User: The target is a bacterial PaaI family thioesterase.

Target sequence: MVAVESGRIRMRLSLRPEHLAPNGFLHAAVMITLADTACGYGALANLPQGASNFTTVELKCNFLGTARDGAIACDATPVHLGRSTQVWDAEVRDEASGQRLAMFRCTQLVLWPRS

Starting binder: SKFTYTDPNGNYSATIPGTIPTDPESRKEAARYLRMQHRKYRRKAANTSNEDFKAMYRFLAQLAKAFAKENGLDIDQ

In silico complex, binder last:
């Protein structure tokens, strides 16, 4: 059993004034970076035995809101853990309100040794 | 089990359930991936003057190193 618990990767960031763009809104690149990283650790922790590599072949992010203070949380969960591909979802939410700030999905290609 | 890493200031944390598969190929790829993550985010932190991004990149670099250590992987050079 590679993943014992829910399989969910969580990253949390406490927002501070120095973490915001000059206009006072959370920078979209922060949300993408958290989601991509969380999905990457998910794929790594669920890599099939004997696989020699994995690489992202597709990602999509929809920005649905922003945050101004408090904290945000990014949760990545597996959608498909196959031998050749893995699909991961991630959501970024305002921790206090529960408002969805971004939805992210990526596909990882699993590579295998020739022999 | 799960691995949790929180930066020294308490502003960032990550929780990663499970562990890397133990076969040689998976461990080799994990070391490669984590070394690349560590180097990438150290470089990004050094190359930005934005303190918000710098702090986040430093956290992500430290996370890669901490997770490698948790799994007995050497990613220093």
């Amino acid at each position: 059993m590679v993943a014992v618990e829910s399989g969910r990767i969580r990253m949390r960031l406490s927002l501070r004034p120095e973490h915001l763009a000059p206009n006072g809104f959370l920078h979209a690149a922060v949300m993408i970076t958290l989601a991509d990283t969380a999905c990457g650790y998910g794929a790594l922790a669920n890599l099939p035995q004997g696989a020699s590599n994995f690489t992202t072949v597709e990602l999509k992010c929809n920005f649905l809101g922003t945050a101004r203070d408090g904290a945000i949380a990014c949760d990545a969960t597996p959608v498909h853990l196959g031998r050749s591909t893995q699909v991961w979802d991630a959501e970024v939410r305002d921790e206090a309100s529960g408002q969805r700030l971004a939805m992210f999905r990526c596909t990882q290609l699993v590579l295998w040794p020739r022999s | 089990s799960k691995f949790t890493y929180t930066d020294p200031n308490g502003n960032y944390s990550a929780t990663i359930p499970g562990t890397i598969p133990t076969d040689p190929e998976s461990r080799k790829e994990a070391a490669r991936y984590l070394r690349m993550q560590h180097r990438k985010y150290r470089r990004k932190a050094a190359n930005t003057s934005n303190e918000d991004f710098k702090a986040m990149y430093r956290f992500l670099a430290q996370l890669a190193k901490a997770f490698a250590k948790e799994n007995g992987l050497d990613i220093d050079q």

Expert: Every structure and binding outcome here is a computed prediction, not a measurement.

User: What does proline in place of the binder's Leu63 do?

Expert: It is predicted to diminish binding greatly. Leu63, in the second helix, rests against the target's Tyr41, whereas the proline variant has no reliable pose. Proline probably disrupts the helix.

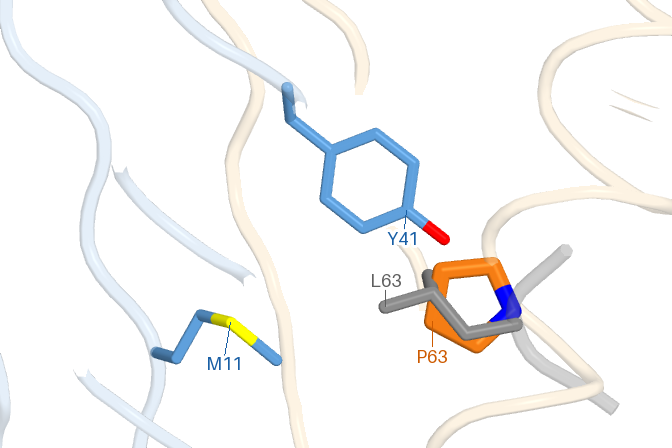
Proline in place of Leu63 near the target's Met11 and Tyr41, with the old side chain gray, the new one orange and target residues blue. In every panel, a dashed line is a polar contact in that particular model; the text goes by what most predictions agree on, which may be fewer bonds.

User: And threonine in place of Ser13, on the binder's second strand?

Expert: The calculation shows little difference, so the starting design remains the template. Either residue pairs with the target's Arg12 through backbone hydrogen bonds, which need no particular side chain.

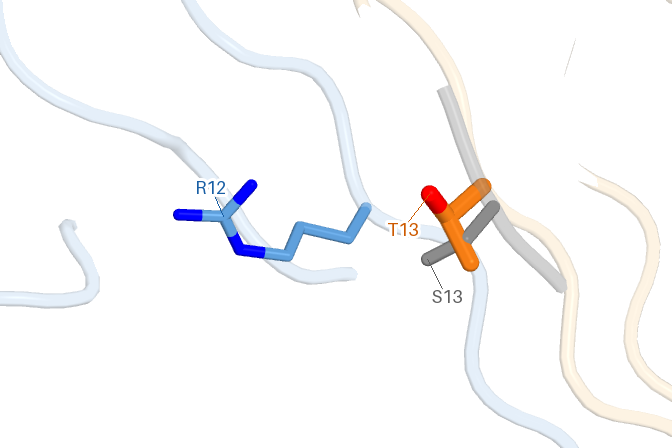
Threonine in place of Ser13, beside the target's Arg12.

User: What about lysine in place of Leu63?

Expert: The modelled interaction gets much weaker, again with no dependable pose. Lysine suits helices, so the likely problem is putting a charge where leucine meets the ring of the target's Tyr41.

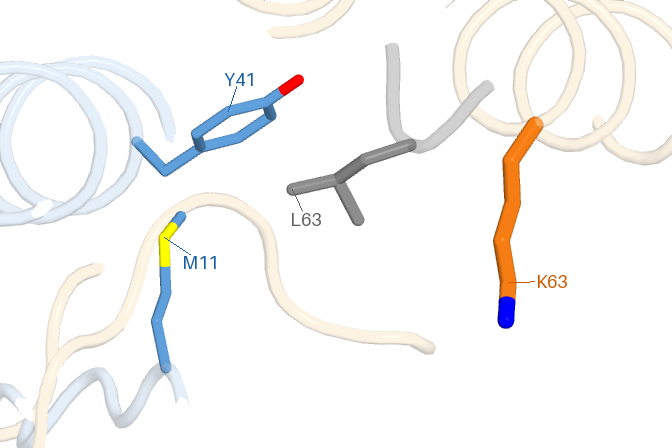
Lysine in place of Leu63, laid onto the template's pose, with the target's Met11 and Tyr41.

User: How does glycine in place of Pro17 fare?

Expert: It is predicted to boost binding, and this candidate becomes the template. Proline, on the second strand, lies against the target's Gly7, Arg8 and Ile9, while glycine only grazes residues around Gly7 and Ala45. The contacts don't explain the gain, though a smaller, more flexible residue may let the strand settle.

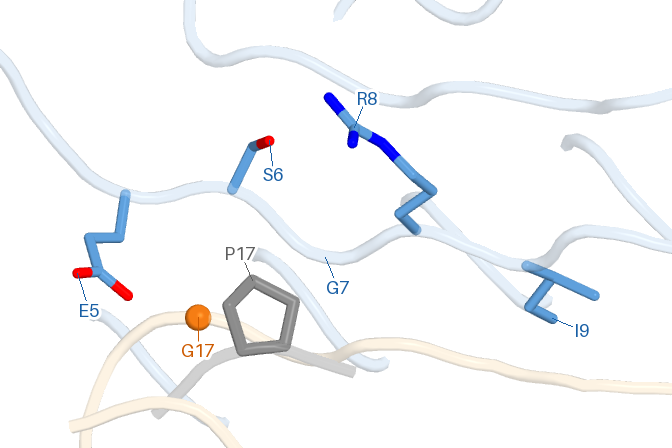
Glycine in place of Pro17, with the target's Glu5 through Ile9.

User: Methionine in place of Phe67, in the second helix?

Expert: The calculation strongly disfavors it. Phenylalanine touches the target's Tyr41 and Leu44, but methionine retains only Tyr41. A rigid ring seems to fill this hydrophobic patch better than a flexible chain.

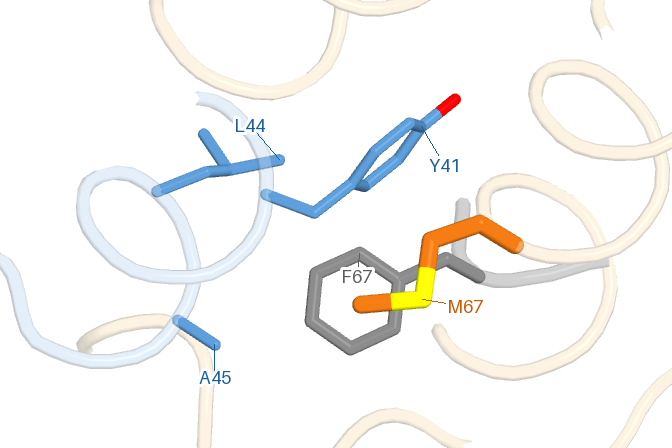
Methionine in place of Phe67, with the target's Tyr41, Leu44 and Ala45.

User: What happens with glutamate in place of Thr15?

Expert: Predicted binding holds steady, and the template stays. Threonine brushes the target's Arg8, while glutamate pairs backbone to backbone with Arg10. Its charge forms no salt bridge with either arginine.

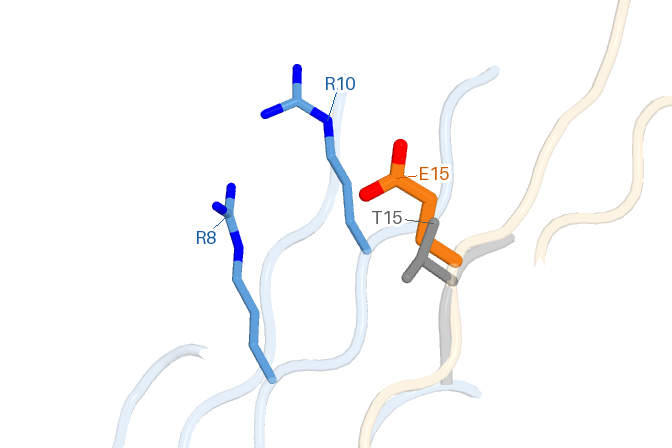
Glutamate in place of Thr15, near the target's Arg8 and Arg10.

User: Suppose the binder has leucine in place of its own Tyr41.

Expert: That is predicted to diminish binding sharply. From the first helix, this tyrosine leans on the target's Thr33 and hydrogen-bonds to Thr37. Leucine, shorter and without a hydroxyl, makes no lasting contact, so reach and polarity may both matter. The binder's Pro21 and Asp23 also lose contacts.

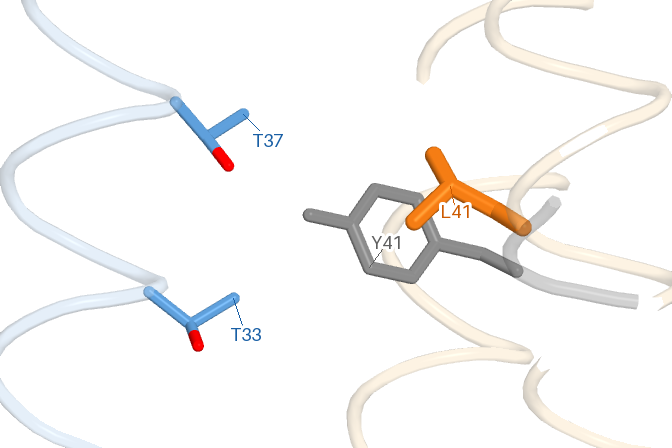
Leucine in place of the binder's Tyr41, with the target's Thr33 and Thr37.

User: And valine in place of Gly17?

Expert: The modelled interaction gets weaker. Valine gains backbone pairing with the target's Arg8 where glycine makes only glancing contacts, so the contacts alone don't account for this. As with proline, the side chain may be awkward to accommodate.

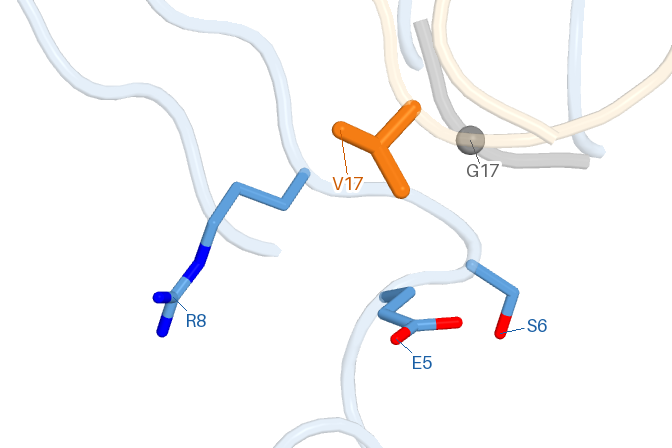
Valine in place of Gly17, with the target's Glu5, Ser6 and Arg8.

User: What about tryptophan in place of Ile20, in the loop after that strand?

Expert: It is disfavored by the calculation. Isoleucine skims the target's Leu44 and Ala45. Tryptophan settles against Ala45, but the binder's Pro21 loses the target's Leu47 and Gln49, suggesting that the bulky ring displaces the loop.

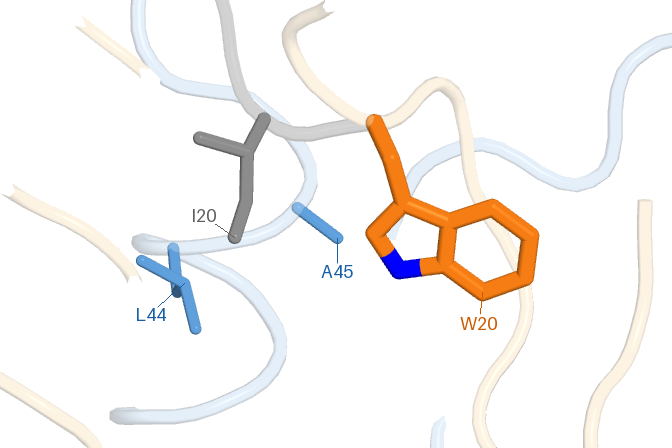
Tryptophan in place of Ile20, with the target's Leu44 and Ala45.

User: How about lysine in place of Ala14, together with phenylalanine in place of Leu63?

Expert: The pair is predicted to diminish binding. Alanine just brushes the target's Arg10, whereas lysine reaches Ile9 and Tyr41 and hydrogen-bonds to Thr37. Phenylalanine keeps leucine's contact with the target's Tyr41. However, the binder's Tyr41 and Ala64 lose hydrogen bonds. Crowding is plausible, but neither change can be blamed individually.

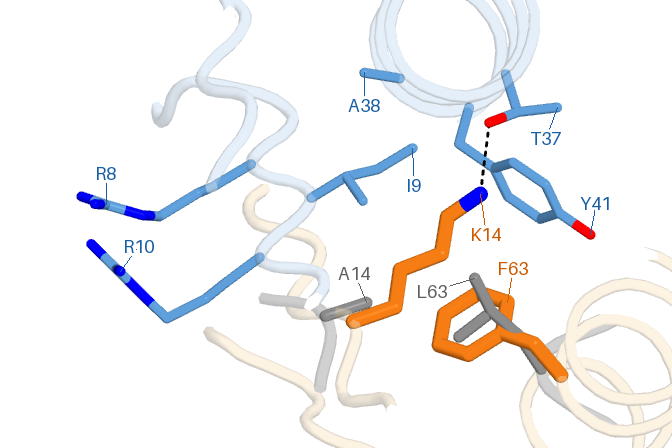
Lysine in place of Ala14 and phenylalanine in place of Leu63, with the target's Arg8 through Arg10, Thr37, Ala38 and Tyr41.

User: Asparagine in place of Tyr33, in the first helix?

Expert: The modelled interaction is about as strong as before, so the template is unchanged. Tyrosine covers the target's Gly40, Leu44 and Phe54, while asparagine hydrogen-bonds to Asn53. That bond, plus new packing by the binder's Tyr12 and Leu60, may offset the missing ring.

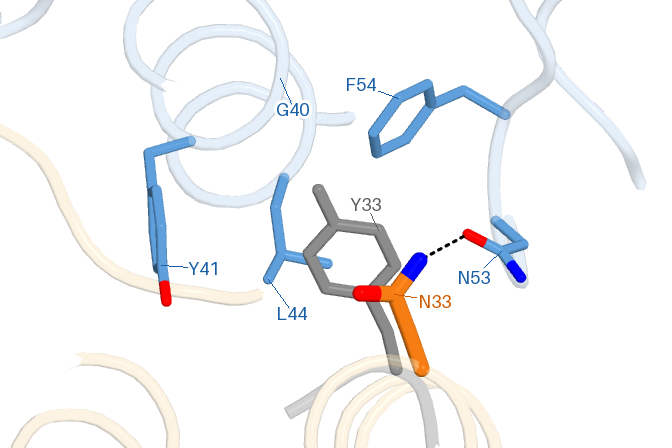
Asparagine in place of Tyr33, with the target's Gly40, Tyr41, Leu44, Asn53 and Phe54.

User: What does alanine in place of Thr22 do?

Expert: Predicted binding falls. This loop threonine lightly touches the target's Gln49, and alanine has no stable contact. The binder's Pro21 also loses the target's Gln49, and its Ser26 loses a hydrogen bond to the target's Ala51, so threonine may help shape the loop.

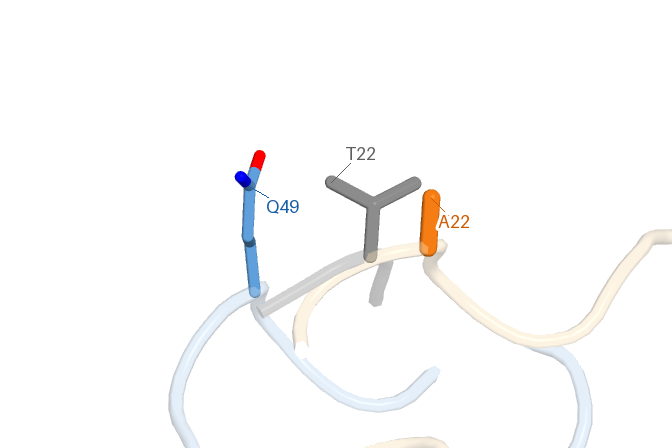
Alanine in place of Thr22, near the target's Gln49.

User: And methionine in place of Gln37, in the first helix?

Expert: The calculation is indifferent, and the change is not kept. Glutamine grazes the target's Thr37 and Tyr41, and methionine only Thr37. Neither seems close enough for its polarity to matter much.

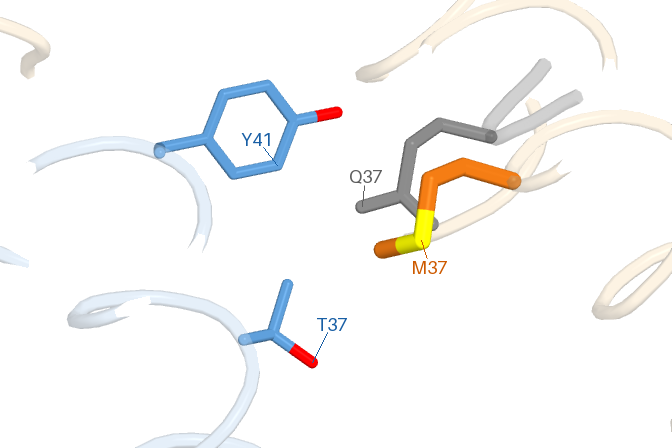
Methionine in place of Gln37, with the target's Thr37 and Tyr41.

User: What about glutamate in place of Asn11, with tryptophan in place of Tyr33?

Expert: Together they are predicted to boost binding, and both enter the template. Asparagine, just before the second strand, hardly touches the target's Arg12, while glutamate pairs with the Ser14 backbone and forms a salt bridge with Arg16. Tryptophan keeps tyrosine's contacts with the target's Gly40, Leu44 and Phe54, and its broader ring adds Tyr41. Either change, or both, could be responsible.

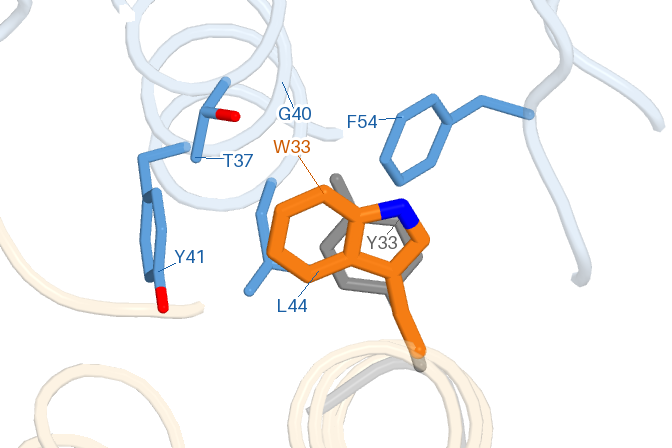
Tryptophan in place of Tyr33, with the target's Thr37, Gly40, Tyr41, Leu44 and Phe54.

User: Valine in place of Ile20?

Expert: Predicted binding is essentially unchanged, so isoleucine stays. Both rest on the target's Leu44, and a compact hydrophobic side chain appears sufficient.

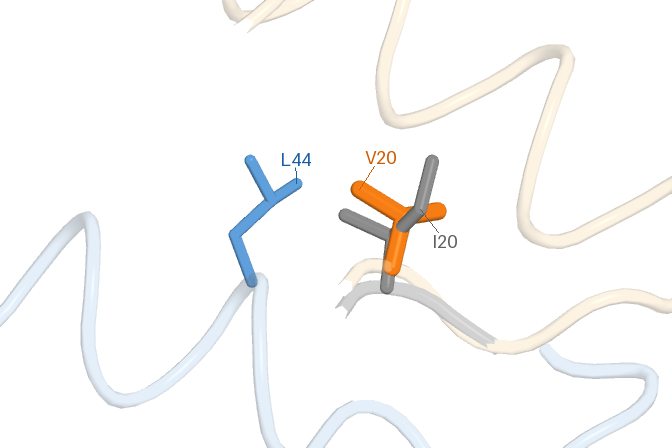
Valine in place of Ile20, beside the target's Leu44.

User: How does serine in place of Glu11 fare alongside arginine in place of Met56?

Expert: The modelled interaction gets far weaker. Serine keeps the backbone pairing with the target's Ser14 but trades the Arg16 salt bridge for a hydrogen bond. Methionine, in the second helix, nestles against the target's Val30, Thr33 and Leu34, whereas arginine retains only Thr33, adding a hydrogen bond there. A charge on this largely nonpolar patch may be costly, though the two changes cannot be separated.

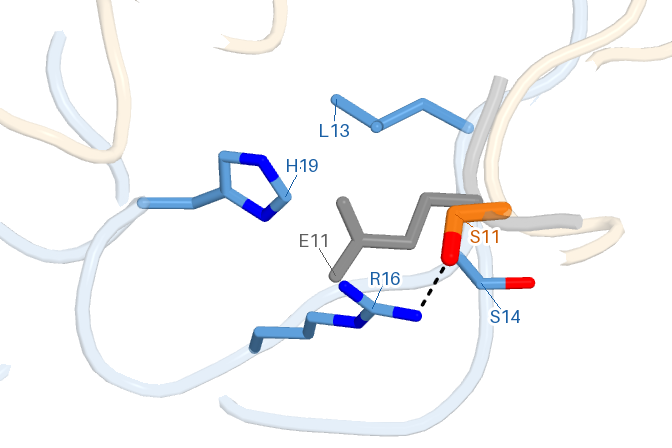
Serine in place of Glu11, with the target's Leu13, Ser14, Arg16 and His19.

User: And serine in place of Pro21?

Expert: The calculation disfavors it. Proline sits against the target's Leu47, while serine finds no steady partner. The binder's Asp23 and Glu25 also let go of the target's Gly50, so proline probably stiffens the loop as well as supplying a nonpolar contact.

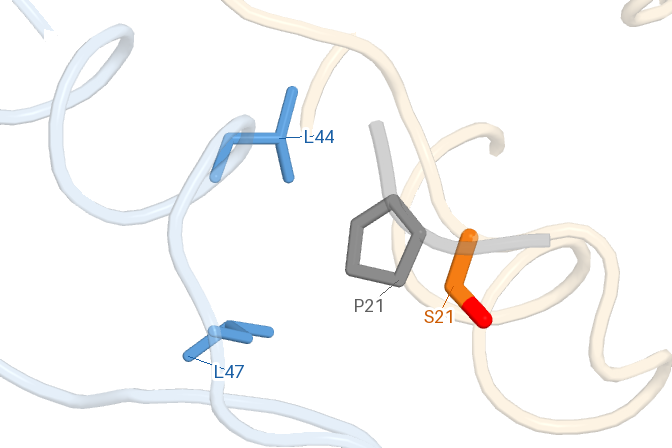
Serine in place of Pro21, with the target's Leu44 and Leu47.

User: What about isoleucine in place of Gly17?

Expert: It is predicted to diminish binding substantially. In the current template, glycine pairs with the backbone of the target's Gly7 and Arg8. Isoleucine loses that pairing and merely skims the surface. Taken with proline and valine, this suggests little room for a side chain.

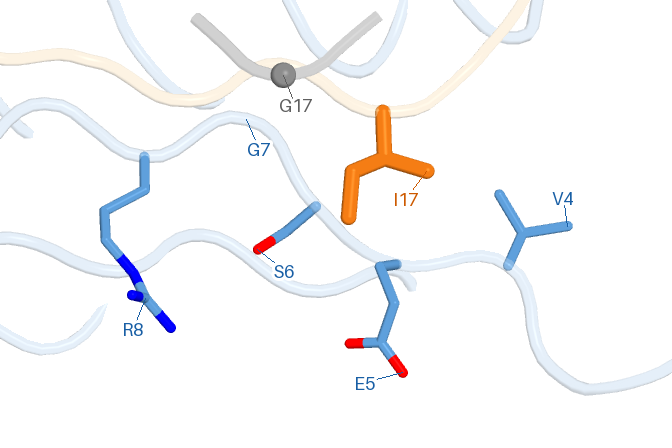
Isoleucine in place of Gly17, with the target's Val4 through Arg8.

User: Methionine in place of Tyr12, on the second strand?

Expert: This candidate is favored by the calculation and becomes the template. Tyrosine touches the target's Leu13 and Leu34, methionine only Leu13, and the salt bridge from the binder's Glu11 disappears. Elsewhere, the binder's Glu29 and Asn50 gain hydrogen bonds to the backbone of the target's Phe54 and Glu18, respectively. The local contacts don't explain the gain, but a slimmer side chain may let the binder reseat.

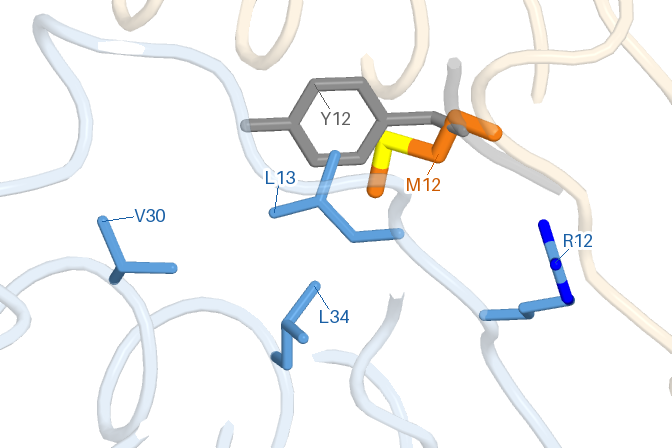
Methionine in place of Tyr12, with the target's Arg12, Leu13, Val30 and Leu34.

User: Which design comes out best overall?

Expert: That last template, which carries Glu11, Met12, Gly17 and Trp33. It is predicted to bind far better than the starting design, with a confidently modelled interface.

Final binder: SKFTYTDPNGEMSATIGGTIPTDPESRKEAARWLRMQHRKYRRKAANTSNEDFKAMYRFLAQLAKAFAKENGLDIDQ

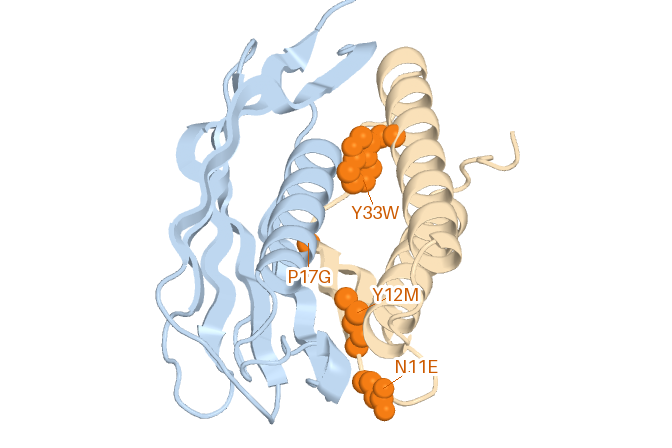
The whole final complex, with the target pale blue, the binder pale orange and side chains that differ from the start as orange spheres.

User: So what does this target want from a binder?

Expert: The predictions favor a strand, binder positions 11 to 17, that pairs backbone to backbone with the target's Arg8 through Ser14. Glycine does best among the residues tried at 17, methionine beats tyrosine at 12, and 13 and 15 tolerate the polar swaps tried.

On the helices, they favor Leu63 and an aromatic Phe67 against the target's Tyr41, with Phe67 also reaching Leu44, and the binder's own Tyr41 hydrogen-bonded to the target's Thr37. The binder's Glu11, Trp33 and nonpolar Met56 are supported only by paired changes, and position 33 also accepts asparagine. In the loop, the predictions prefer a compact hydrophobic residue at 20, followed by Pro21 and Thr22.

The calculations argue against proline or branched side chains at 17, a bulky ring at 20, proline or lysine at 63, and giving up the aromatic rings at binder positions 41 and 67.